# Recognition of a bacterial DUF2188 protein by a minibinder

The starting design was a 92-residue minibinder, modelled with its first β-strand lying alongside a strand of its target, a bacterial DUF2188 domain-containing protein. Every structure and binding effect described here was predicted by computation, not measured.

Target sequence: MRKRYFVEWNSNNQKWQLKQEKGSKAIKNFDTKAKAIIYSRNVAKNNAPSQLVIKKKNGKIEKEWTYGNDPYPPKG

Starting binder sequence: DELSKYEFPEKVRIILDSGNIYSISLYKKGGKLVLYKSKNGKITSIKEAFELIKEIKKEFPKVLSKFKATKITSKGIIFHSIKDLKNVSLEQ

Backbone model:
């Protein structure tokens, strides 16, 4: 089972946050997107198999990073 | 190899929004990297290919400095490590 992590902008506190897909609370908040990405890549890497999803401030997905084995691409 | 040294992920997908929304993916394959446009997209020119390479280098500047694009087609771009290319030339 692949864990999913999100780097998102939280307009309520004006910070970038790392959260897990099923988590209700942020794992950590960051002043900058760059710091959030660096930290969150390590979290995702250390918790492989995982995926890190990075969102823009407007909530649209910008980047996805997949760590750990993805042994078979989808058929078709 | 170089990909293991940097703990490179299995795959990276980047969504680009510069007038048209599309995505590119870079994945590991046998010590090589393969860049392609997602959803069966096509690379329409050499100029576009170099623009895509520039975009992915923003994410992995140190890793991709060790690789060279060796095949560019409308379906994708294959990168070999510079180290592997030197080994092949020594066998000639």
């Amino acid at each position: 089972m692949r864990k999913r992590y999100f780097v998102e902008w939280n307009s309520n506190n004006q910070k970038w946050q790392l959260k897990q897909e099923k988590g209700s609370k942020a794992i950590k908040n960051f002043d900058t997107k760059a710091k959030a990405i660096i930290y969150s890549r390590n979290v995702a890497k250390n918790n492989a198999p995982s995926q890190l999803v990075i969102k823009k401030k407007n909530g649209k997905i910008e980047k996805e990073w997949t760590y750990g084995n993805d042994p078979y691409p989808p058929k078709g | 190899d170089e990909l293991s040294k940097y703990e490179f992920p299995e795959k990276v997908r980047i969504i680009l929004d510069s007038g048209n929304i599309y995505s590119i993916s870079l994945y590991k394959k046998g010590g090589k990297l393969v860049l392609y446009k997602s959803k069966n997209g096509k690379i329409t020119s050499i100029k576009e290919a170099f623009e895509l390479i520039k975009e992915i280098k923003k994410e992995f500047p140190k890793v991709l400095s060790k690789f060279k694009a060796t095949k560019i087609t409308s379906k994708g771009i294959i990168f070999h490590s510079i180290k592997d290319l030197k080994n092949v030339s020594l066998e000639q």

Backbone hydrogen bonds joined binder E10 and K11 to target T66, binder R13 to target E64, and binder I15 to target E62. The binder's P9, V12 and F60 gathered around target W65. Salt bridges ran from binder E7, R13, D17 and E59 to target K45, E64, K56 and K63, respectively. Each design below was compared with its parent sequence, the best binder found up to that point.

## 1. V12W/E59A/F60Y

Binder V12 and F60 had rested against target W65, while binder E59 paired with target K63. The triple mutant ranked far worse and was set aside. It could not be placed on the target with confidence. Larger side chains may have crowded the target tryptophan, but the effects of the mutations could not be separated.

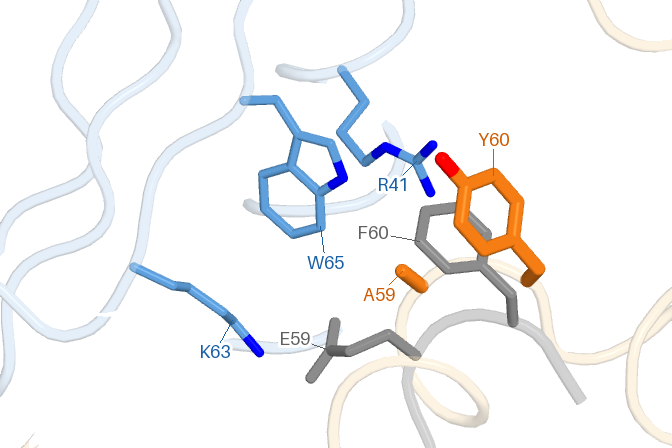
E59A and F60Y near target R41, K63 and W65, with old side chains in gray, new ones in orange and target residues in blue. The close-ups each come from a single predicted structure, whose polar contacts are dashed; a bond that most other predictions lack is treated as absent in the text.

## 2. T44S

Binder T44 lay in a loop and made no persistent contact with the target. Removing its methyl group produced a large predicted loss, and the parent sequence was kept. No reliable binding arrangement emerged, a result that the contacts did not explain.

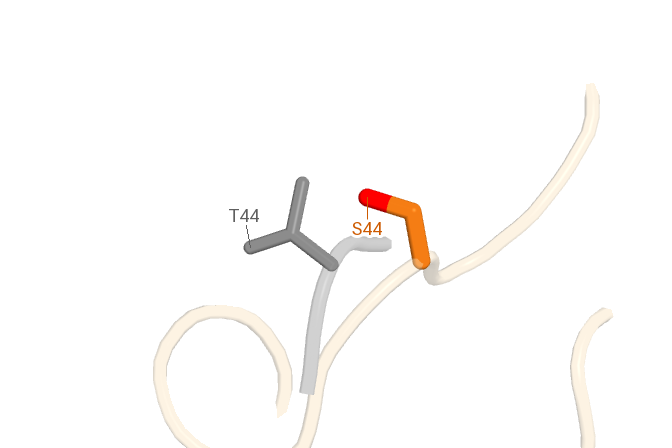
T44S, with no target residue near enough to be drawn.

## 3. P9L/K37L/F50K

Binder P9, in the first strand, had touched target W65 and Y67. Neither K37 in the binder's third strand nor F50 in its first helix had a regular partner on the target. The combination outperformed the parent sequence in silico and replaced it.

The binder shifted, and its new L9 only grazed target T66, Y67 and G68. Binder F8 settled against target T66 and G68, while binder E10 exchanged its contacts with those residues for a salt bridge to target R41. Binder I15 lost touch with target I61, and binder L37 and K50 remained unengaged. Removing proline may have let the strand adjust, although no single mutation could be credited.

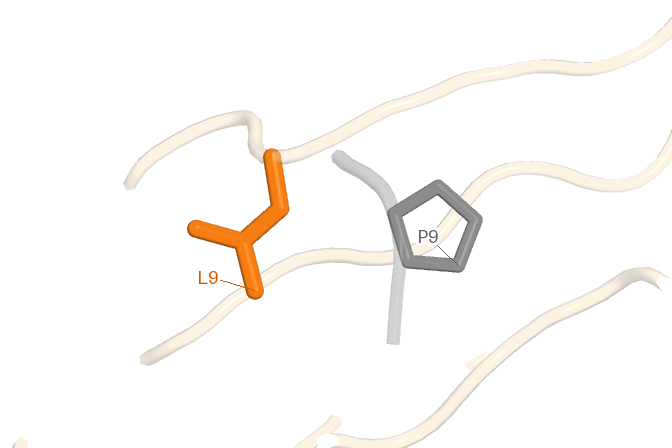
P9L, with the old binder laid onto the new pose and no target residue close enough to show.

## 4. E91D

Near the binder's C-terminus, E91 had formed a salt bridge with target R41 and leaned on target W65. Shortening it left the ranking essentially unchanged, so glutamate stayed. Binder D91 paired with both R41 and K45 of the target, and binder L9 gained a backbone hydrogen bond to target G68. These additions may have been offset by the lost tryptophan contact.

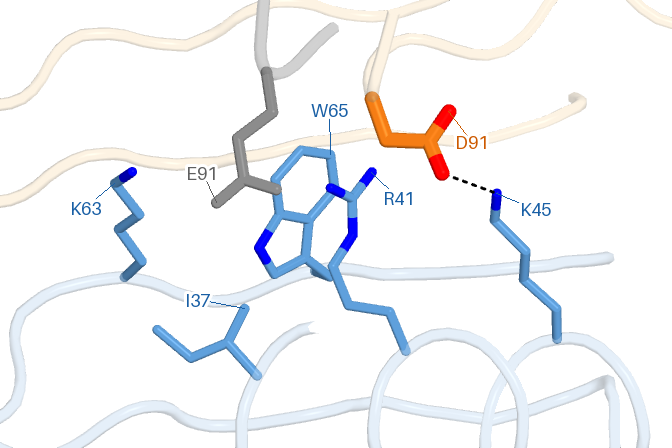
E91D among target I37, R41, K45, K63 and W65.

## 5. F8L/I14F/E91L

Binder F8 had spread across target T66, G68, N69 and D70, binder I14 lay against target K63, and binder E91 engaged target R41 and W65. The calculation strongly disfavored this design, and it was dropped.

Binder L8 reached only target D70, and binder L91 touched target R41 without a charge to pair with it. Binder F14 still met target K63. Reduced packing and the missing salt bridge plausibly contributed, despite new contacts from binder E10 to target W65 and Y67.

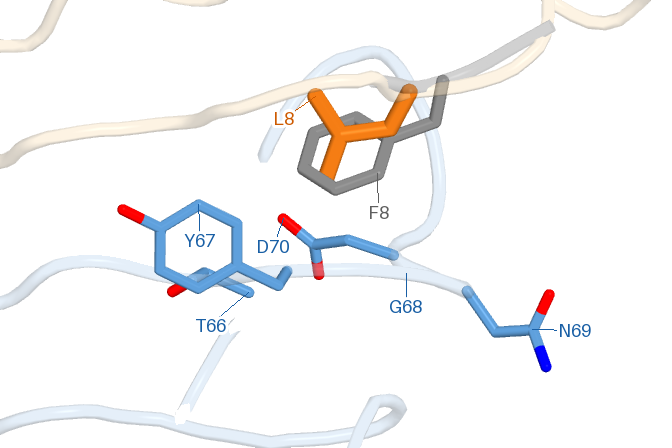
F8L beside the target segment from T66 to D70.

## 6. S25A

S25, in the binder's second strand, had no lasting contact with the target. The alanine variant ranked about level with the parent sequence and was not adopted. Alanine found no partner either. Elsewhere, binder K11 gained packing against target T66 as binder E91 lost its salt bridge to target R41, changes that may have balanced.

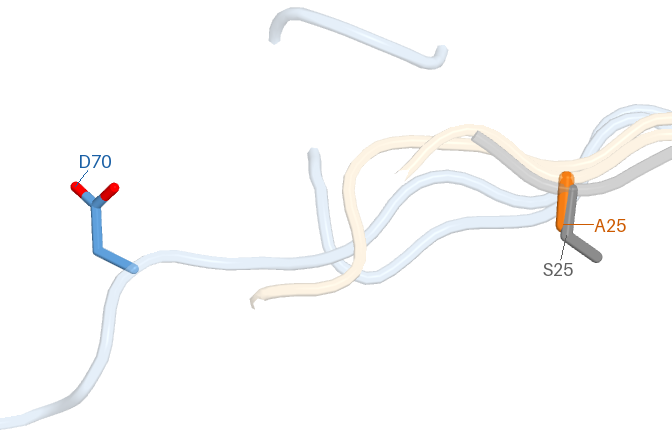
S25A with target D70.

## 7. E10R/V12W/R13D

In the binder's first strand, E10 had paired with target R41 and touched target Y67, V12 met target W65, and R13 held target E64 through both backbone and side chain. Together the mutations were predicted to weaken binding greatly, and none was retained.

The model gave no dependable complex. Both charge reversals would have put like charges together in the parent arrangement, making repulsion a reasonable explanation. V12W had also appeared in design 1, but neither design isolated its effect.

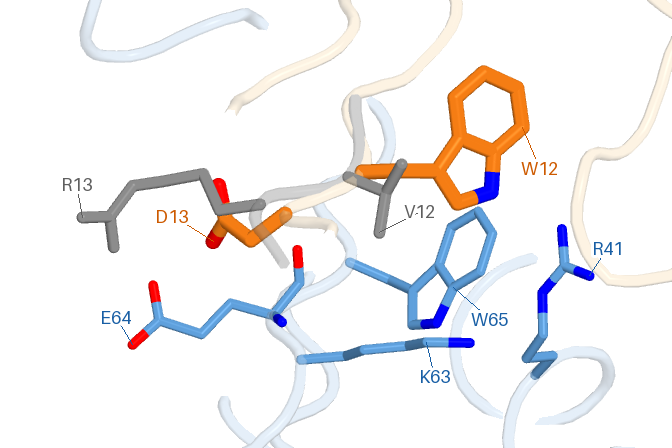
R13D and V12W, with the variant laid onto the earlier pose beside target R41, K63, E64 and W65.

## 8. F8H/E10K/S89Y

Binder F8 had covered target T66 and the loop from G68 to D70, and binder E10 contacted target R41 and Y67. Binder S89, in a loop, just brushed target R41. This design underperformed badly in silico and was discarded.

Its position on the target was uncertain. As in design 7, a positive residue replaced the glutamate facing target R41, which suggested a charge mismatch, though the other mutations could also have mattered.

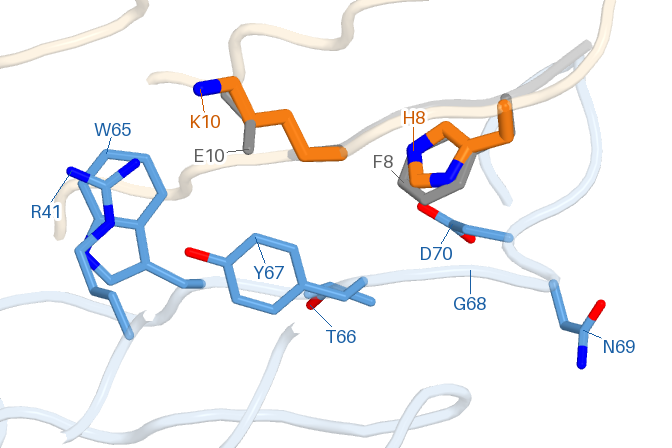
F8H and E10K with target R41 and the stretch from W65 to D70.

## 9. I14F

This mutation from design 5 now appeared alone, replacing the binder isoleucine that lay against target K63. It ranked worse, and isoleucine was kept. Phenylalanine touched the same lysine, so the contacts offered no clear cause. A β-branched residue may have suited this strand position better than a bulky ring. The loss was smaller than in design 5, implying that F8L, E91L or both had added to that result.

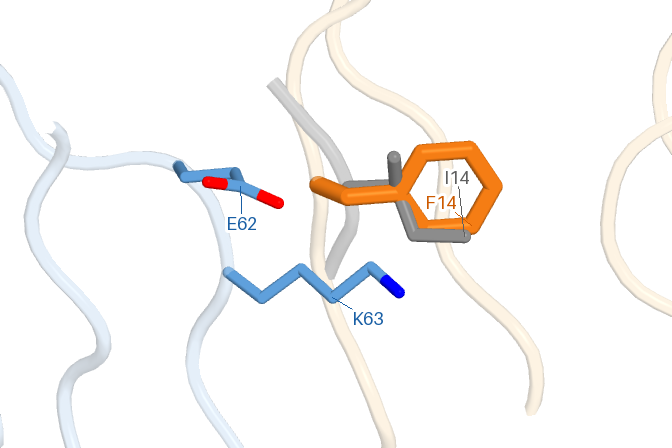
I14F next to target E62 and K63.

## 10. F79L

F79 belonged to the binder's fifth strand and had no consistent contact with the target. Leucine was favored by the calculation, and this design became the parent sequence. Binder L79 did not engage the target either, but the salt bridge from binder E59 to target K63, seen in the starting design, reappeared. An indirect adjustment of the binder's own packing was a possible cause.

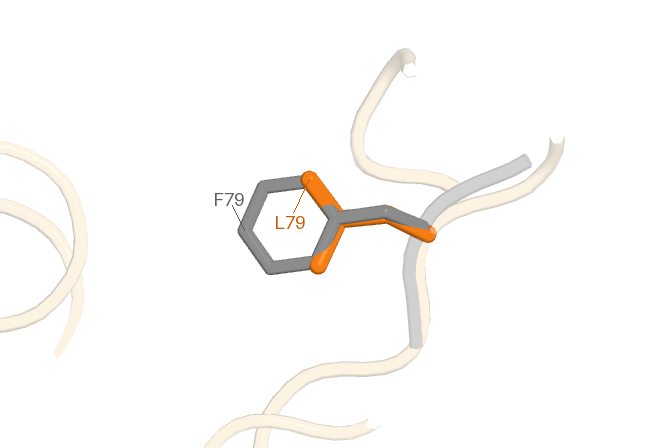
F79L, with no target residue within drawing distance.

## 11. E59A

E59, in the binder's first helix, supplied that salt bridge to target K63. Replacing it with alanine brought neither a clear predicted gain nor a loss, and the parent sequence stood. Alanine no longer reached the target. The ion pair therefore seemed dispensable, and was unlikely by itself to explain either design 10 or design 1.

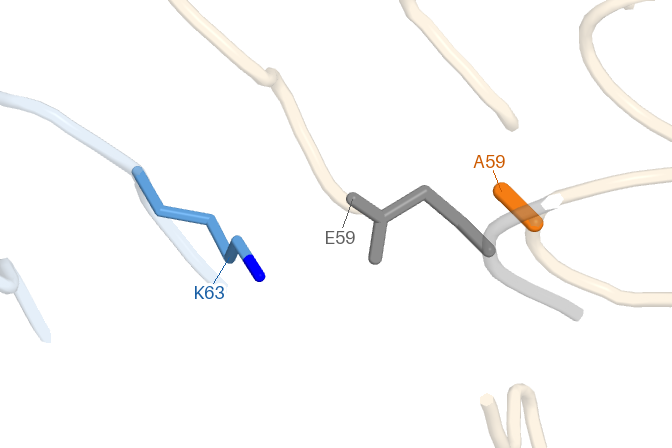
E59A opposite target K63.

## 12. Y27L

Y27, in the binder's second strand, had made only glancing contact with target P74. The calculation was indifferent to leucine here, and tyrosine remained. Leucine lost even that light touch, which had presumably contributed little in this arrangement.

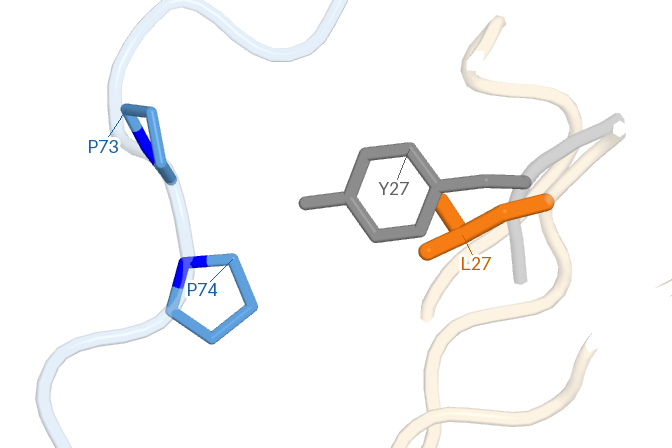
Y27L near target P73 and P74.

## 13. Y36L

Y36, in the binder's third strand, had no stable partner on the target. The mutant performed much like the parent sequence in silico and was not carried forward. Leucine was equally unengaged, consistent with a position that added little to this parent's interface.

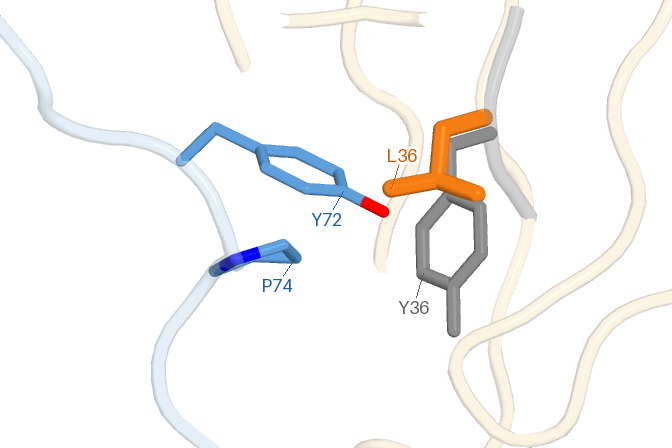
Y36L with target Y72 and P74.

## 14. Y27F

This mutation removed the hydroxyl from binder Y27, which had skimmed target P74. Predicted binding hardly changed, and the parent sequence was again retained. Phenylalanine lightly touched target P73 instead. Taken with design 12, this suggested that neither hydroxyl nor ring was needed at this stage.

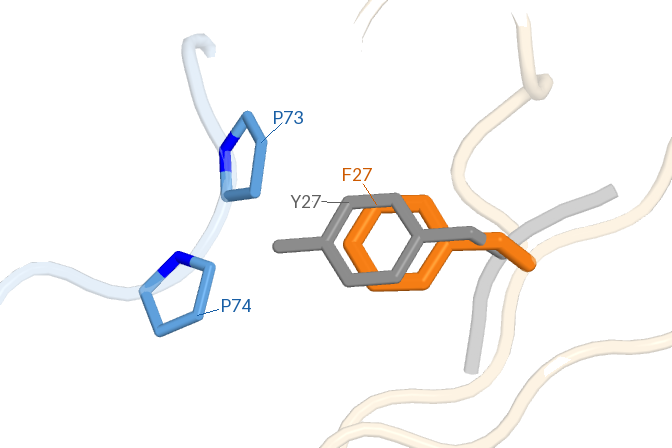
Y27F alongside target P73 and P74.

## 15. V34E

V34, in the binder's third strand, had made no sustained contact with the target. Glutamate brought a large predicted gain and entered the parent sequence.

Binder E34 lay against target Y72 and formed a hydrogen bond with it. Binder Y6 also met that ring, while binder E10 gained a hydrogen bond to target Y67 and binder K11 gained one to the backbone of target G76. Glutamate offered greater reach than valine and an acceptor for a tyrosine hydroxyl, which probably helped secure the target's proline-rich tail against the binder's sheet.

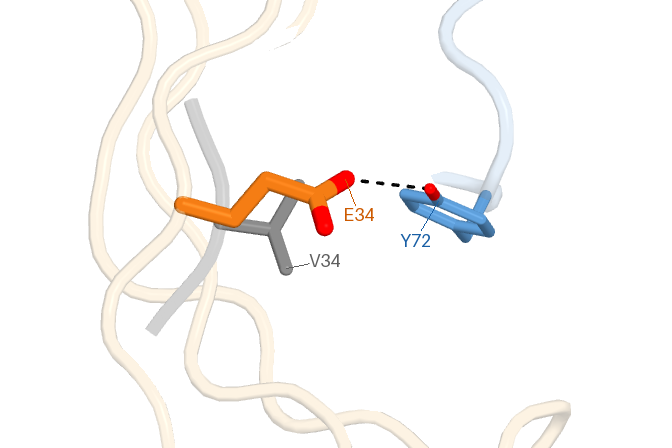
V34E beside target Y72.

## 16. I15L

Binder I15 had contacted the target from I61 through E64 and shared a backbone hydrogen bond with target E62. Its isomer ranked about the same and was not adopted. Leucine lost contact with target K63 but preserved the other packing and the hydrogen bond, which was apparently enough.

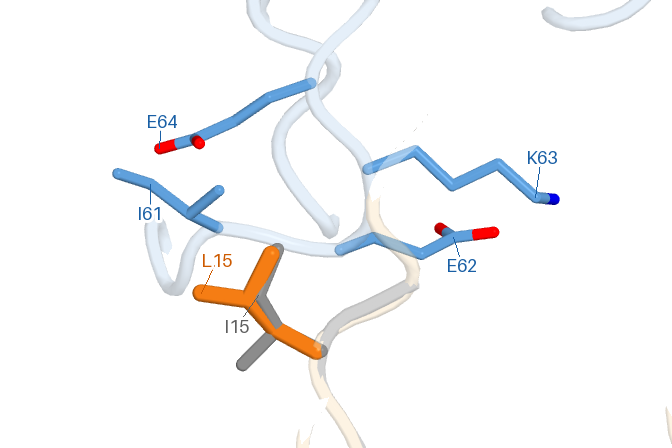
I15L against target I61, E62, K63 and E64.

## 17. Y6V

From a binder loop, Y6 had rested on target Y72 and formed a hydrogen bond to the backbone of target D70. Valine made no appreciable difference in silico, leaving the parent sequence in place. It kept the ring contact but not the hydrogen bond. Binder K29 gained a hydrogen bond to target Y72, perhaps in compensation, while binder R13 lost its packing against target G76.

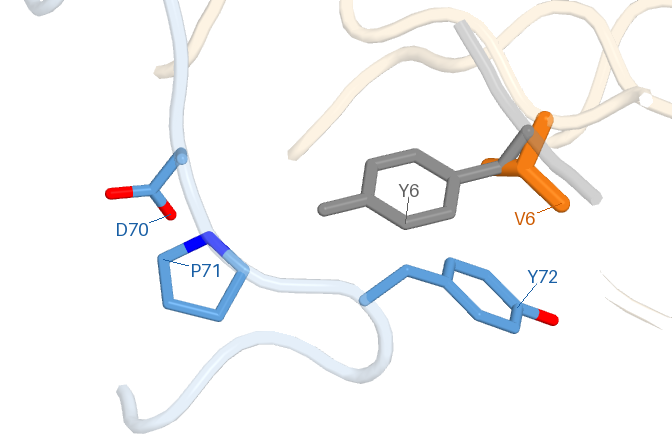
Y6V near target D70, P71 and Y72.

## What the predictions favor

The best design was design 15, which carried P9L/V34E/K37L/F50K/F79L. It ranked far better than the starting design, and its interface was modelled with confidence.

Final binder sequence: DELSKYEFLEKVRIILDSGNIYSISLYKKGGKLELYLSKNGKITSIKEAKELIKEIKKEFPKVLSKFKATKITSKGIILHSIKDLKNVSLEQ

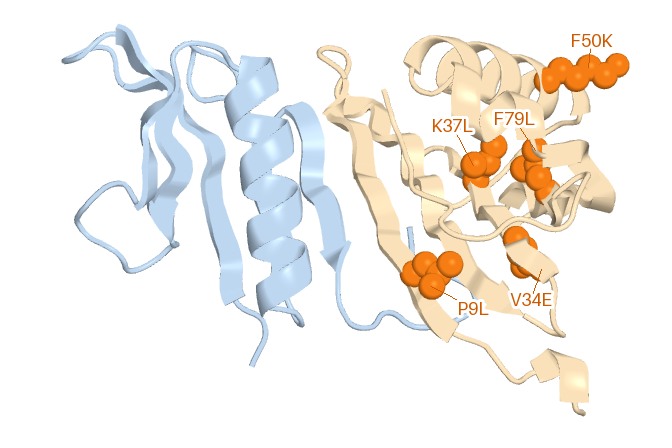
The final complex, with the target in pale blue, the binder in pale orange and side chains that differ from the start as orange spheres.

For this target, the predictions favor a binder strand whose backbone, at positions 11, 13 and 15, pairs with target T66, E64 and E62. The preferred strand carried phenylalanine at 8 over the target's T66 to D70 segment, an acid at 10 facing target R41, and a base at 13 facing target E64. Binder V12 and F60 provided nonpolar packing for target W65. Support for these side chains came from contacts and combined mutations, so their individual importance remained uncertain. Single mutations favored isoleucine over phenylalanine at binder position 14 and allowed either isoleucine or leucine at 15.

The predictions also favor engaging the target's tail, above all through glutamate at binder position 34 beside target Y72. Binder S25, Y27 and Y36 lined this tail in the final model. Their tolerance of mutation was seen before V34E and might not persist after it.

The changes to avoid are phenylalanine at binder position 14 and, less certainly, charge reversals at 10 and 13, tryptophan at 12 and smaller residues at 8. The salt bridge from binder position 59 appeared optional. Positions outside the interface also deserve care, since F79L was predicted to strengthen binding and T44S to weaken it greatly.